# Editing a minibinder against an archaeal endonuclease/exonuclease/phosphatase domain

The surface that this binder covered was built from two β-strands, with hydrophobic side chains, loops and helices around them. It belongs to an endonuclease/exonuclease/phosphatase domain-containing protein from a Thermoplasmata archaeon. Every structure and binding effect here was computed, and none was measured.

The target: MDVYDADALRNTIGFHEREREALSYLREWGFVDLFRVKNKKLKEYTWWDYRNASFRRNMGMRVDHIWSSEKLAKRCITCTIAREMRGMPKPSDHVPVIATIA

The starting minibinder, 81 residues long: MKKLKLGDFIVELTKDGKIKIYDAKGGNSSFYYDLKKKTAEIISSGNYVLIRINDDDEFHILPKSGKPITLTKEIIEKIKR

Predicted complex (target, then binder):
């Protein structure tokens, strides 16, 4: 489950409340979460803490997004998370979301 | 290897024929436009990026912070010179 799912975040206070409100406004303005449009598989994340074996345990969050107009979303060929970059030497705690649009 | 600085963004033509747009301070998100294939690639690793297209088929890229940039036909022609 994506931690930035509105239902998953409803009890979060502070920073998560402001982020949830901002994401709500984007949806009201007709922007769509491009990764979610192209992928329905749960538990795909862009960030895992370095600590507590979070990557191995898949205890992450999808905190990196590409928001697109609906017009551009219809032109999207692919939208993927480069999870394999966490397996590289000295990786960042984030991996990118990558979209290709025609 | 032409580069243009437009506000907080660098726009450059890559060796393989793509227009790259990125934050001048080396941000975590990049936009590429392939001039041959006429496809865009967006790489987001700095929380989020918003992208849309205007009525003239020009990409509008809005980073999490900072000012937006539009990939206009004027910019495309300047970078190709």
């Amino acid at each position: 489950m994506d931690v930035y799912d509105a239902d998953a975040l409803r009890n979060t206070i502070g920073f998560h409340e402001r982020e949830r409100e901002a994401l709500s406004y984007l949806r009201e303005w007709g922007f769509v979460d491009l990764f979610r449009v192209k992928n329905k598989k749960l538990k795909e994340y862009t960030w895992w803490d370095y600590r507590n074996a979070s990557f191995r345990r898949n205890m992450g969050m999808r905190v990196d997004h590409i928001w697109s107009s609906e017009k551009l979303a219809k032109r999207c060929i692919t939208c993927t998370i480069a999870r394999e970059m966490r397996g590289m030497p000295k990786p960042s705690d984030h991996v990118p979301v990558i979209a290709t649009i025609a | 290897m032409k580069k243009l600085k437009l506000g907080d963004f660098i726009v450059e033509l890559t060796k393989d024929g793509k227009i790259k747009i990125y934050d001048a301070k080396g941000g975590n998100s990049s936009f590429y436009y392939d001039l041959k294939k006429k496809t865009a690639e967006i790489i987001s690793s700095g929380n989020y990026v918003l992208i849309r297209i205007n009525d003239d088929d020009e990409f509008h890229i809005l980073p999490k912070s900072g000012k937006p940039i539009t990939l206009t036909k004027e910019i495309i022609e300047k970078i190709k010179r």

At the outset, the binder strand spanning A40 to S44 paired with target V97 to I101, while the next, from N47 to I53, ran along target H65 to S69. Each variant was made from, and compared with, the best design so far, which we will call the parent.

## 1. E41→R and G46→S

Once E41→R and G46→S were introduced, the predicted binding was neither tighter nor weaker. Arginine lay against target I98 just as glutamate had, suggesting that the side chain's carbon stem mattered more than its charge. S46 added a hydrogen bond from its backbone to target D64, with no evident gain. The parent stayed.

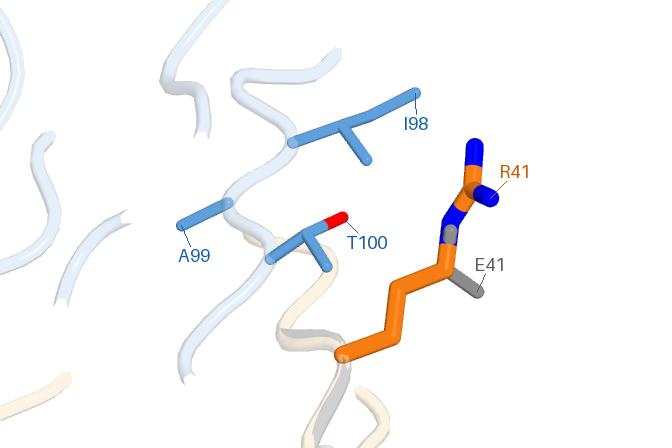
E41→R beside target I98, A99 and T100, with the old side chain gray, the new one orange and target residues blue. Throughout, dashed lines are the polar contacts of just the one model drawn; some don't hold up in repeat predictions, and the text doesn't count them.

## 2. L50→I and T70→N

The variant with L50→I and T70→N was predicted to bind far less tightly than the parent, and could not be placed reliably. L50 had nestled among target L26, F31 and W67, whereas binder T70 had no lasting contact. Isoleucine branches closer to the backbone and may have fitted that patch poorly, though either edit could have been responsible.

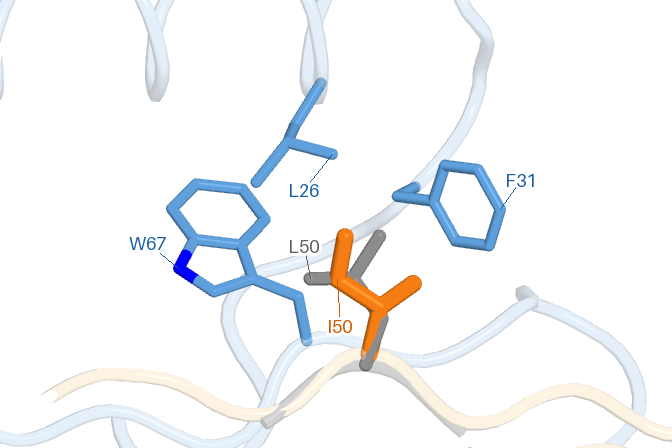
L50→I with target L26, F31 and W67.

## 3. I42→W and F59→M

The bottom line on I42→W with F59→M was much poorer predicted binding, with no trustworthy docked structure. I42 had sat against target I66 and I101, and F59 against target L72. Tryptophan may have been too bulky between the strands, and methionine gave up an aromatic ring.

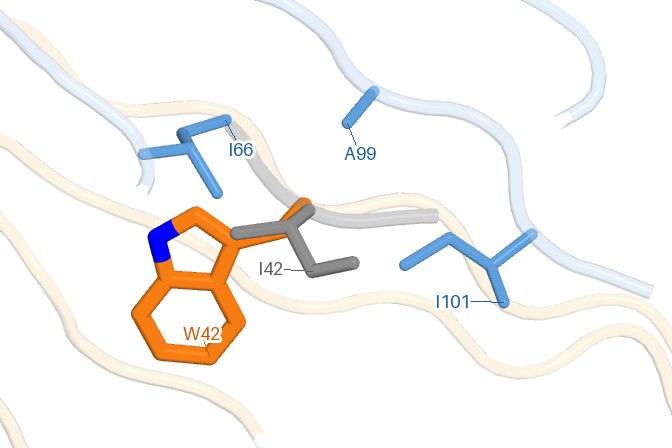
I42→W with target I66, A99 and I101.

## 4. A40→K and R52→I

From what the model said, A40→K with R52→I likely diminished binding sharply. The binder took a different pose, in which neither new residue held on to the target. Gone were A40's backbone hydrogen bond to target I101 and R52's contact with target F31, and we cannot say which edit displaced it.

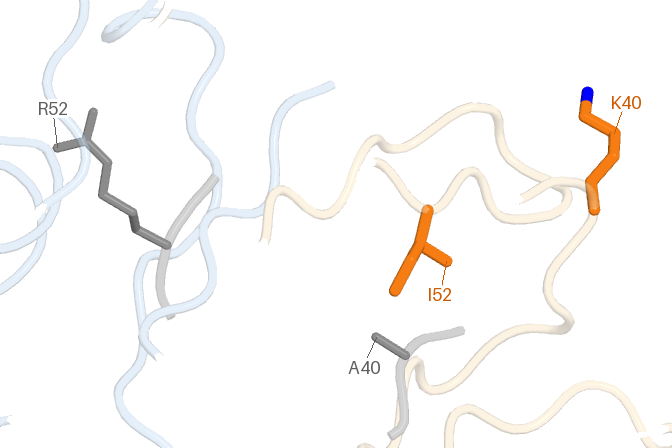
R52→I and A40→K, with the old binder laid onto the new pose and no target residue near enough to draw.

## 5. E41→D and F59→M

With E41→D and F59→M in place, the modelled binder became much weaker. The shorter aspartate left target I98 and hydrogen-bonded to target T100. M59 kept target L72 and reached I101, while binder I51 picked up target I66. Losing the I98 contact or the ring may have outweighed those additions, but the contacts hardly explain so large a drop.

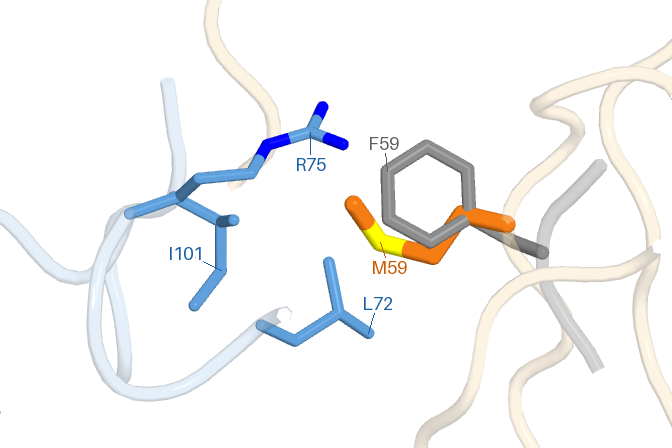
F59→M with target L72, R75 and I101.

## 6. A40→I and S44→A

The A40→I and S44→A variant was expected to bind about as tightly as the parent. Both positions kept their strand pairing, although alanine lacked the hydroxyl that had bonded to the backbone of target H65. Binder T39 gained target I101 and A102 as I42 lost I101, perhaps an even trade. Neither edit was kept.

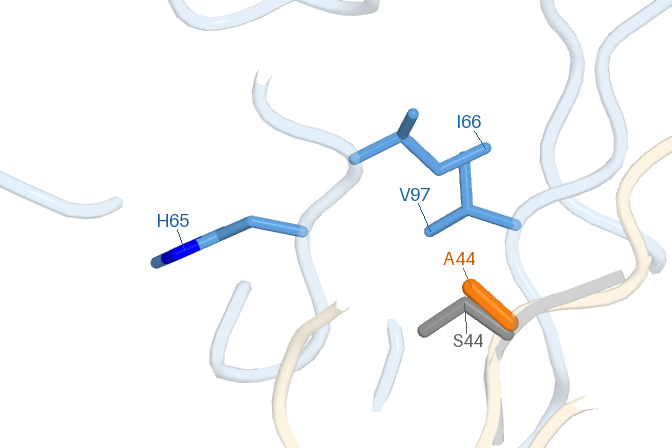
S44→A with target H65, I66 and V97.

## 7. L50→A and F59→L

For L50→A with F59→L, the computed verdict was poorer binding. Alanine still touched target F31 and W67 but fell short of L26, and L59 only grazed target L72. Binder Y48 and L62 made new contacts with target L26 and F31, respectively, apparently too little to make up for two smaller hydrophobic side chains.

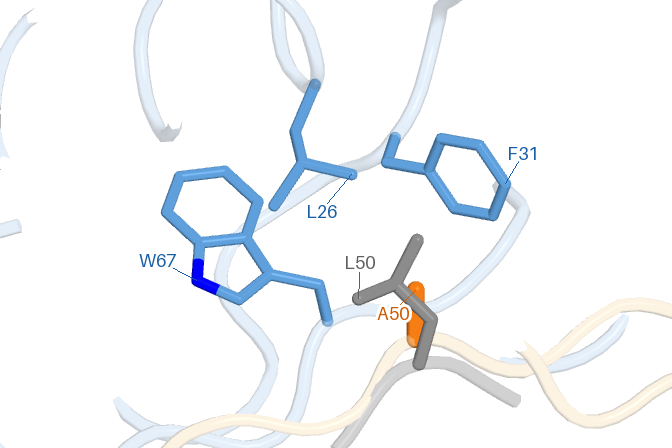
L50→A with target L26, F31 and W67.

## 8. S44→A and S65→G

According to the model, S44→A with S65→G likely enhanced binding. A44 again kept its contact with target I66 and its backbone bond to V97. Binder G65 made no lasting contact, but its neighbour K64 formed a salt bridge with target E19, while binder V49 lost target I66. Glycine may have freed the loop to reach E19, although neither edit was tested alone. This variant became the parent.

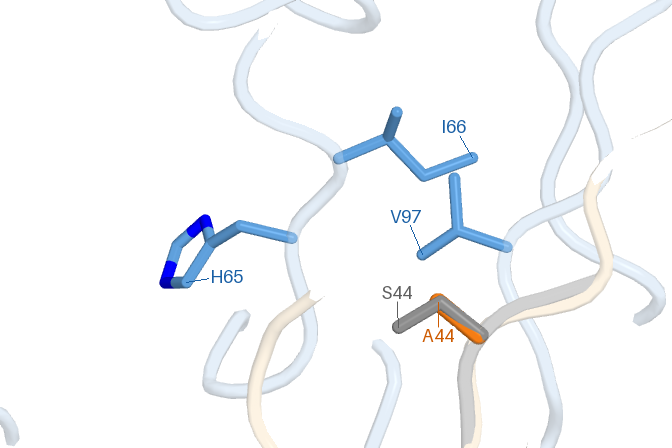
S44→A with target H65, I66 and V97.

## 9. A40→V and N47→M

Once A40→V and N47→M went in, predicted binding became far weaker. V40 kept the backbone bond to target I101, but binder I42 lost its contact with that residue. M47 still bonded to target D64, yet no longer paired with the backbone of target H65. Since an earlier variant had tolerated isoleucine at 40, suspicion fell on methionine disturbing the start of the strand.

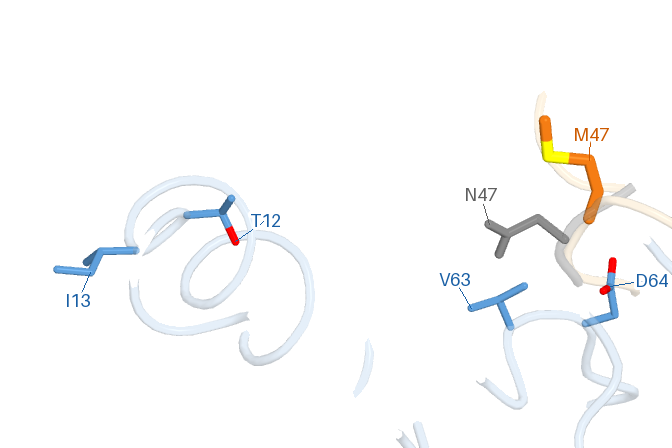
N47→M with target T12, I13, V63 and D64.

## 10. Y48→F and V49→T

The variant carrying Y48→F and V49→T was computed to bind less tightly than the parent. Phenylalanine stayed against target W67 but lost H65. Threonine preserved valine's backbone bonds to target H65 and W67, while bringing a polar hydroxyl into a largely hydrophobic setting. Either change could have been costly.

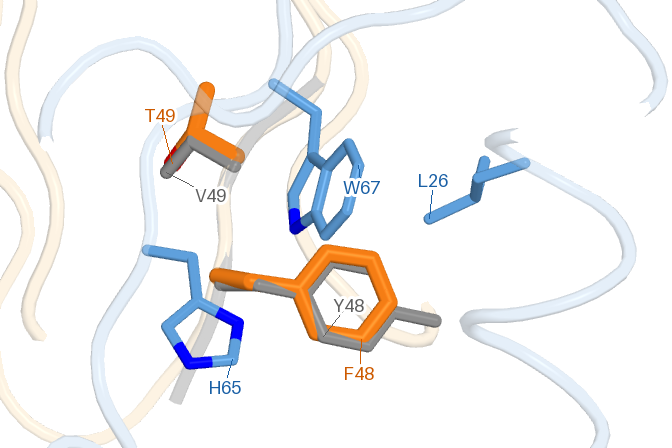
V49→T and Y48→F with target L26, H65 and W67.

## 11. A40→F and I51→N

The upshot of A40→F with I51→N was poorer modelled binding. F40 kept its backbone bond to target I101. Asparagine hydrogen-bonded to target S69, but gave up isoleucine's strand pairing and its contacts with target S68 and L72. Binder G46 replaced N47 as the partner of target H65, and binder E41 left target I98. The strand seemed to have slipped, with nothing filling isoleucine's place.

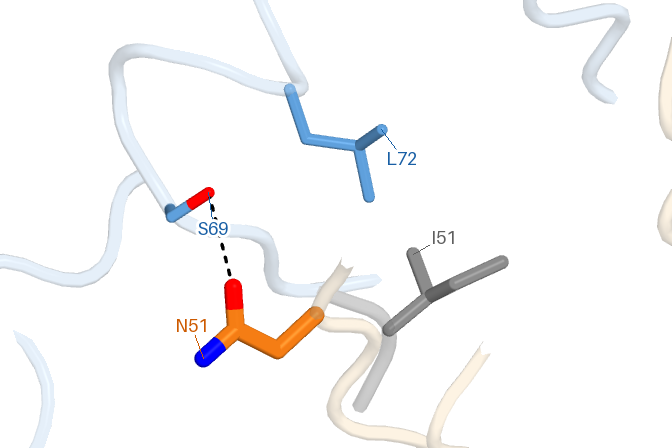
I51→N with target S69 and L72, the old binder laid onto the new pose.

## 12. L50→V and I51→D

Going by the model, L50→V with I51→D likely strengthened binding. The pose shifted, and V50 left the target's L26, F31 and W67 side chains to take over much of I51's job, pairing with the W67 backbone and touching L72. D51 hydrogen-bonded to target S69.

In effect, the strand had slid by one residue. Binder G46 and Y48 now paired with the target's backbone, N47 bonded to target W67, and V49 occupied the patch L50 had left. Binder R52 and D55 lay by target R75, and T39 touched target A102, although I42 lost target I101. Valine favors strands and aspartate avoids burial, so together they may have stabilized this register. Both edits were carried into the new parent.

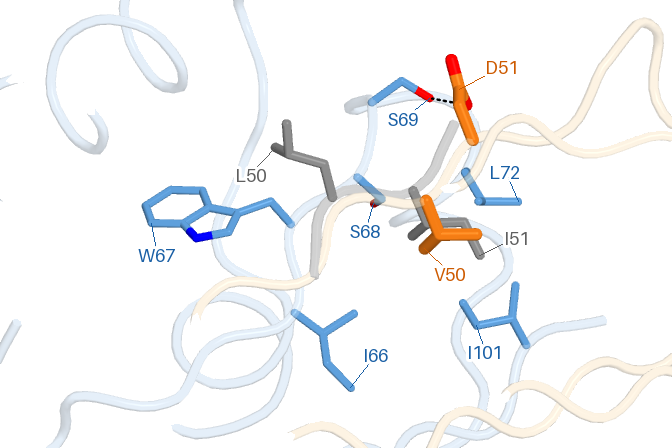
L50→V and I51→D with target I66, W67, S68, S69, L72 and I101, the old binder laid onto the new pose.

## 13. Y48→F and R52→Y

After Y48→F and R52→Y were introduced, the binder was predicted to be much weaker. F48 kept its backbone pairing. R52 had lain against target L72 and R75, despite sharing the latter's charge, and had bonded to the backbone of A102, the target's last residue. Tyrosine kept those side-chain contacts and bonded to R75, but the A102 bond disappeared, as did binder D55's salt bridge to R75.

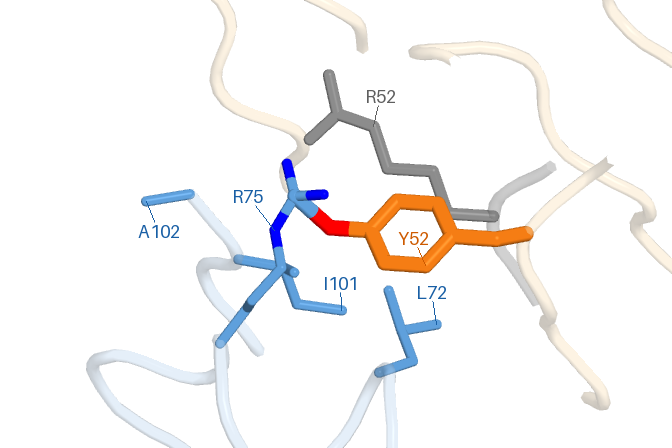
R52→Y with target L72, R75, I101 and A102.

## 14. Y48→F and K64→E

With Y48→F and K64→E, the expected binding was about as tight as the parent's, and the parent stayed. F48 again paired with target H65 and W67. Binder K64 had only brushed target E19 since the shift, so there was little for glutamate to lose. This tolerance of phenylalanine pointed to R52→Y as the likelier cause of the previous drop.

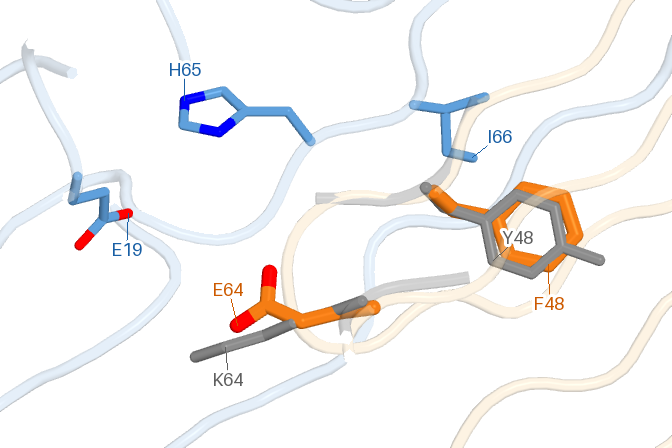
Y48→F and K64→E with target E19, H65 and I66.

## 15. S45→K and V50→I

The bottom line on S45→K with V50→I was essentially unchanged predicted binding. Serine had scarcely reached target D64, whereas lysine stretched along target H94, V95 and P96 and bonded to the H94 backbone. I50 reproduced valine's contacts, while binder I42 regained target I101 and Y48 reached target I66. The added contacts brought no apparent benefit, and neither edit was kept.

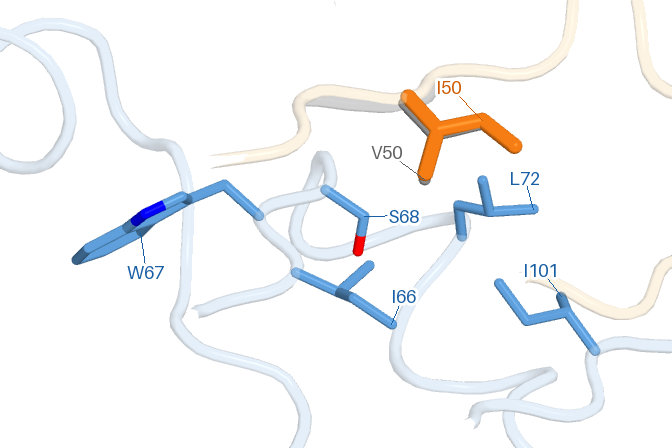
V50→I with target I66, W67, S68, L72 and I101.

## 16. E41→Q and D51→E

As the model saw it, E41→Q with D51→E likely had little effect on binding. Glutamine rested on target I98, as glutamate and arginine had. E51 kept the bond to target S69 and added one to its backbone, while binder V49 lost target W67. Both positions seemed to accept similar polar side chains, and the parent remained.

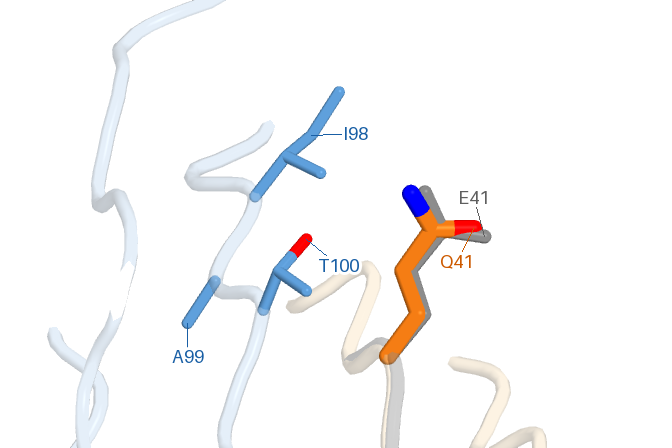
E41→Q with target I98, A99 and T100.

## 17. T39→L and V50→L

Once T39→L and V50→L were made, predicted binding fell steeply, and no dependable placement emerged. T39 had touched target A102, and V50 target L72. Both edits replaced a β-branched residue, well suited to a strand, with leucine. That may have unsettled the shifted register, although their effects could not be separated.

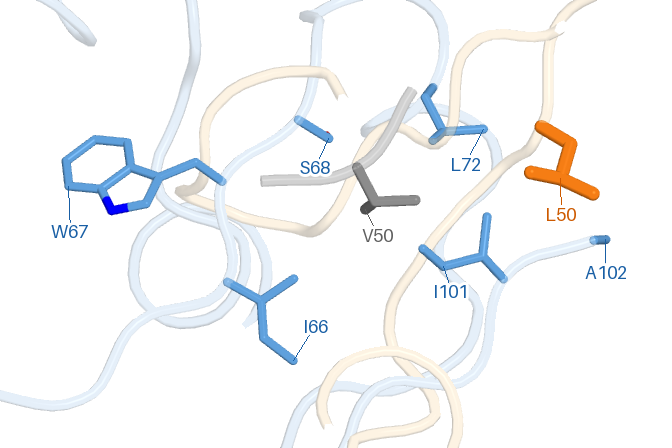
V50→L with target I66, W67, S68, L72, I101 and A102, the variant laid onto the parent's pose.

## 18. K38→M and R52→E

The K38→M and R52→E variant was modelled as binding far less tightly than the parent. Position 38 only skimmed the target's C-terminus either way. E52 formed salt bridges with target K71 and R75, but abandoned L72 and the A102 backbone, and binder D55 again lost R75. New contacts from binder N47 to target H65 and D51 to target F31 evidently did not compensate. As with tyrosine, replacing arginine seemed to undo a network worth more than the new bonds.

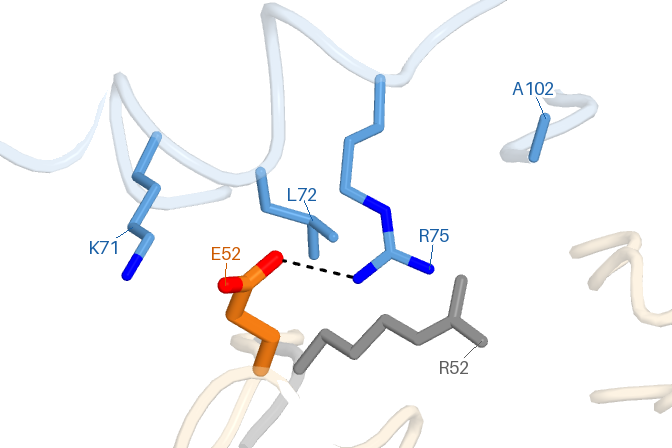
R52→E with target K71, L72, R75 and A102.

## What this target wants from a binder

The best design overall was variant 12, carrying S44→A, S65→G, L50→V and I51→D. It had a confidently modelled interface and was predicted to bind far better than the starting design.

Its sequence: MKKLKLGDFIVELTKDGKIKIYDAKGGNSSFYYDLKKKTAEIIASGNYVVDRINDDDEFHILPKGGKPITLTKEIIEKIKR

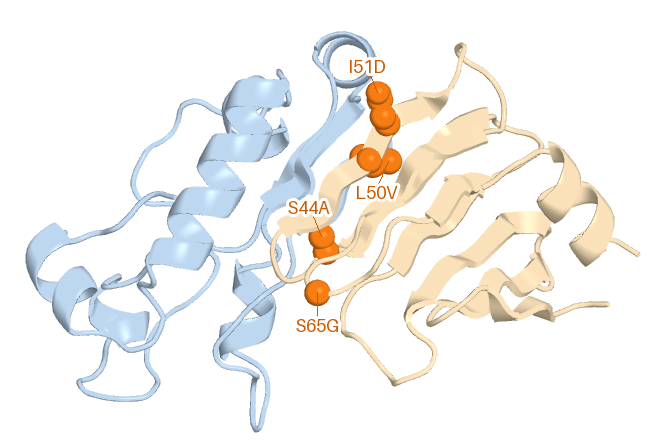
The final complex, with the target pale blue, the binder pale orange and side chains that differ from the start as orange spheres.

The predictions favored pairing with both target strands, through binder positions 40, 42 and 44 on one side and 46, 48 and 50 on the other. Side chains supported that frame: a long one at 41 over target I98, isoleucines at 42 and 43, a small residue at 44, and valine at 49 against target L26, F31 and W67. In the shifted register, they favored valine or isoleucine at 50 against target L72, and an acidic residue at 51 beside target S69. They also favored R52 reaching the target's C-terminus, with D55 bridging to target K71 and R75.

Because edits came in pairs, the warnings are less certain. The predictions argued against tryptophan at 42, methionine at 47, aspartate at 41, a return to leucine at 50, and replacing R52 or F59. Extra contacts, even well-matched salt bridges, did not by themselves improve predicted binding.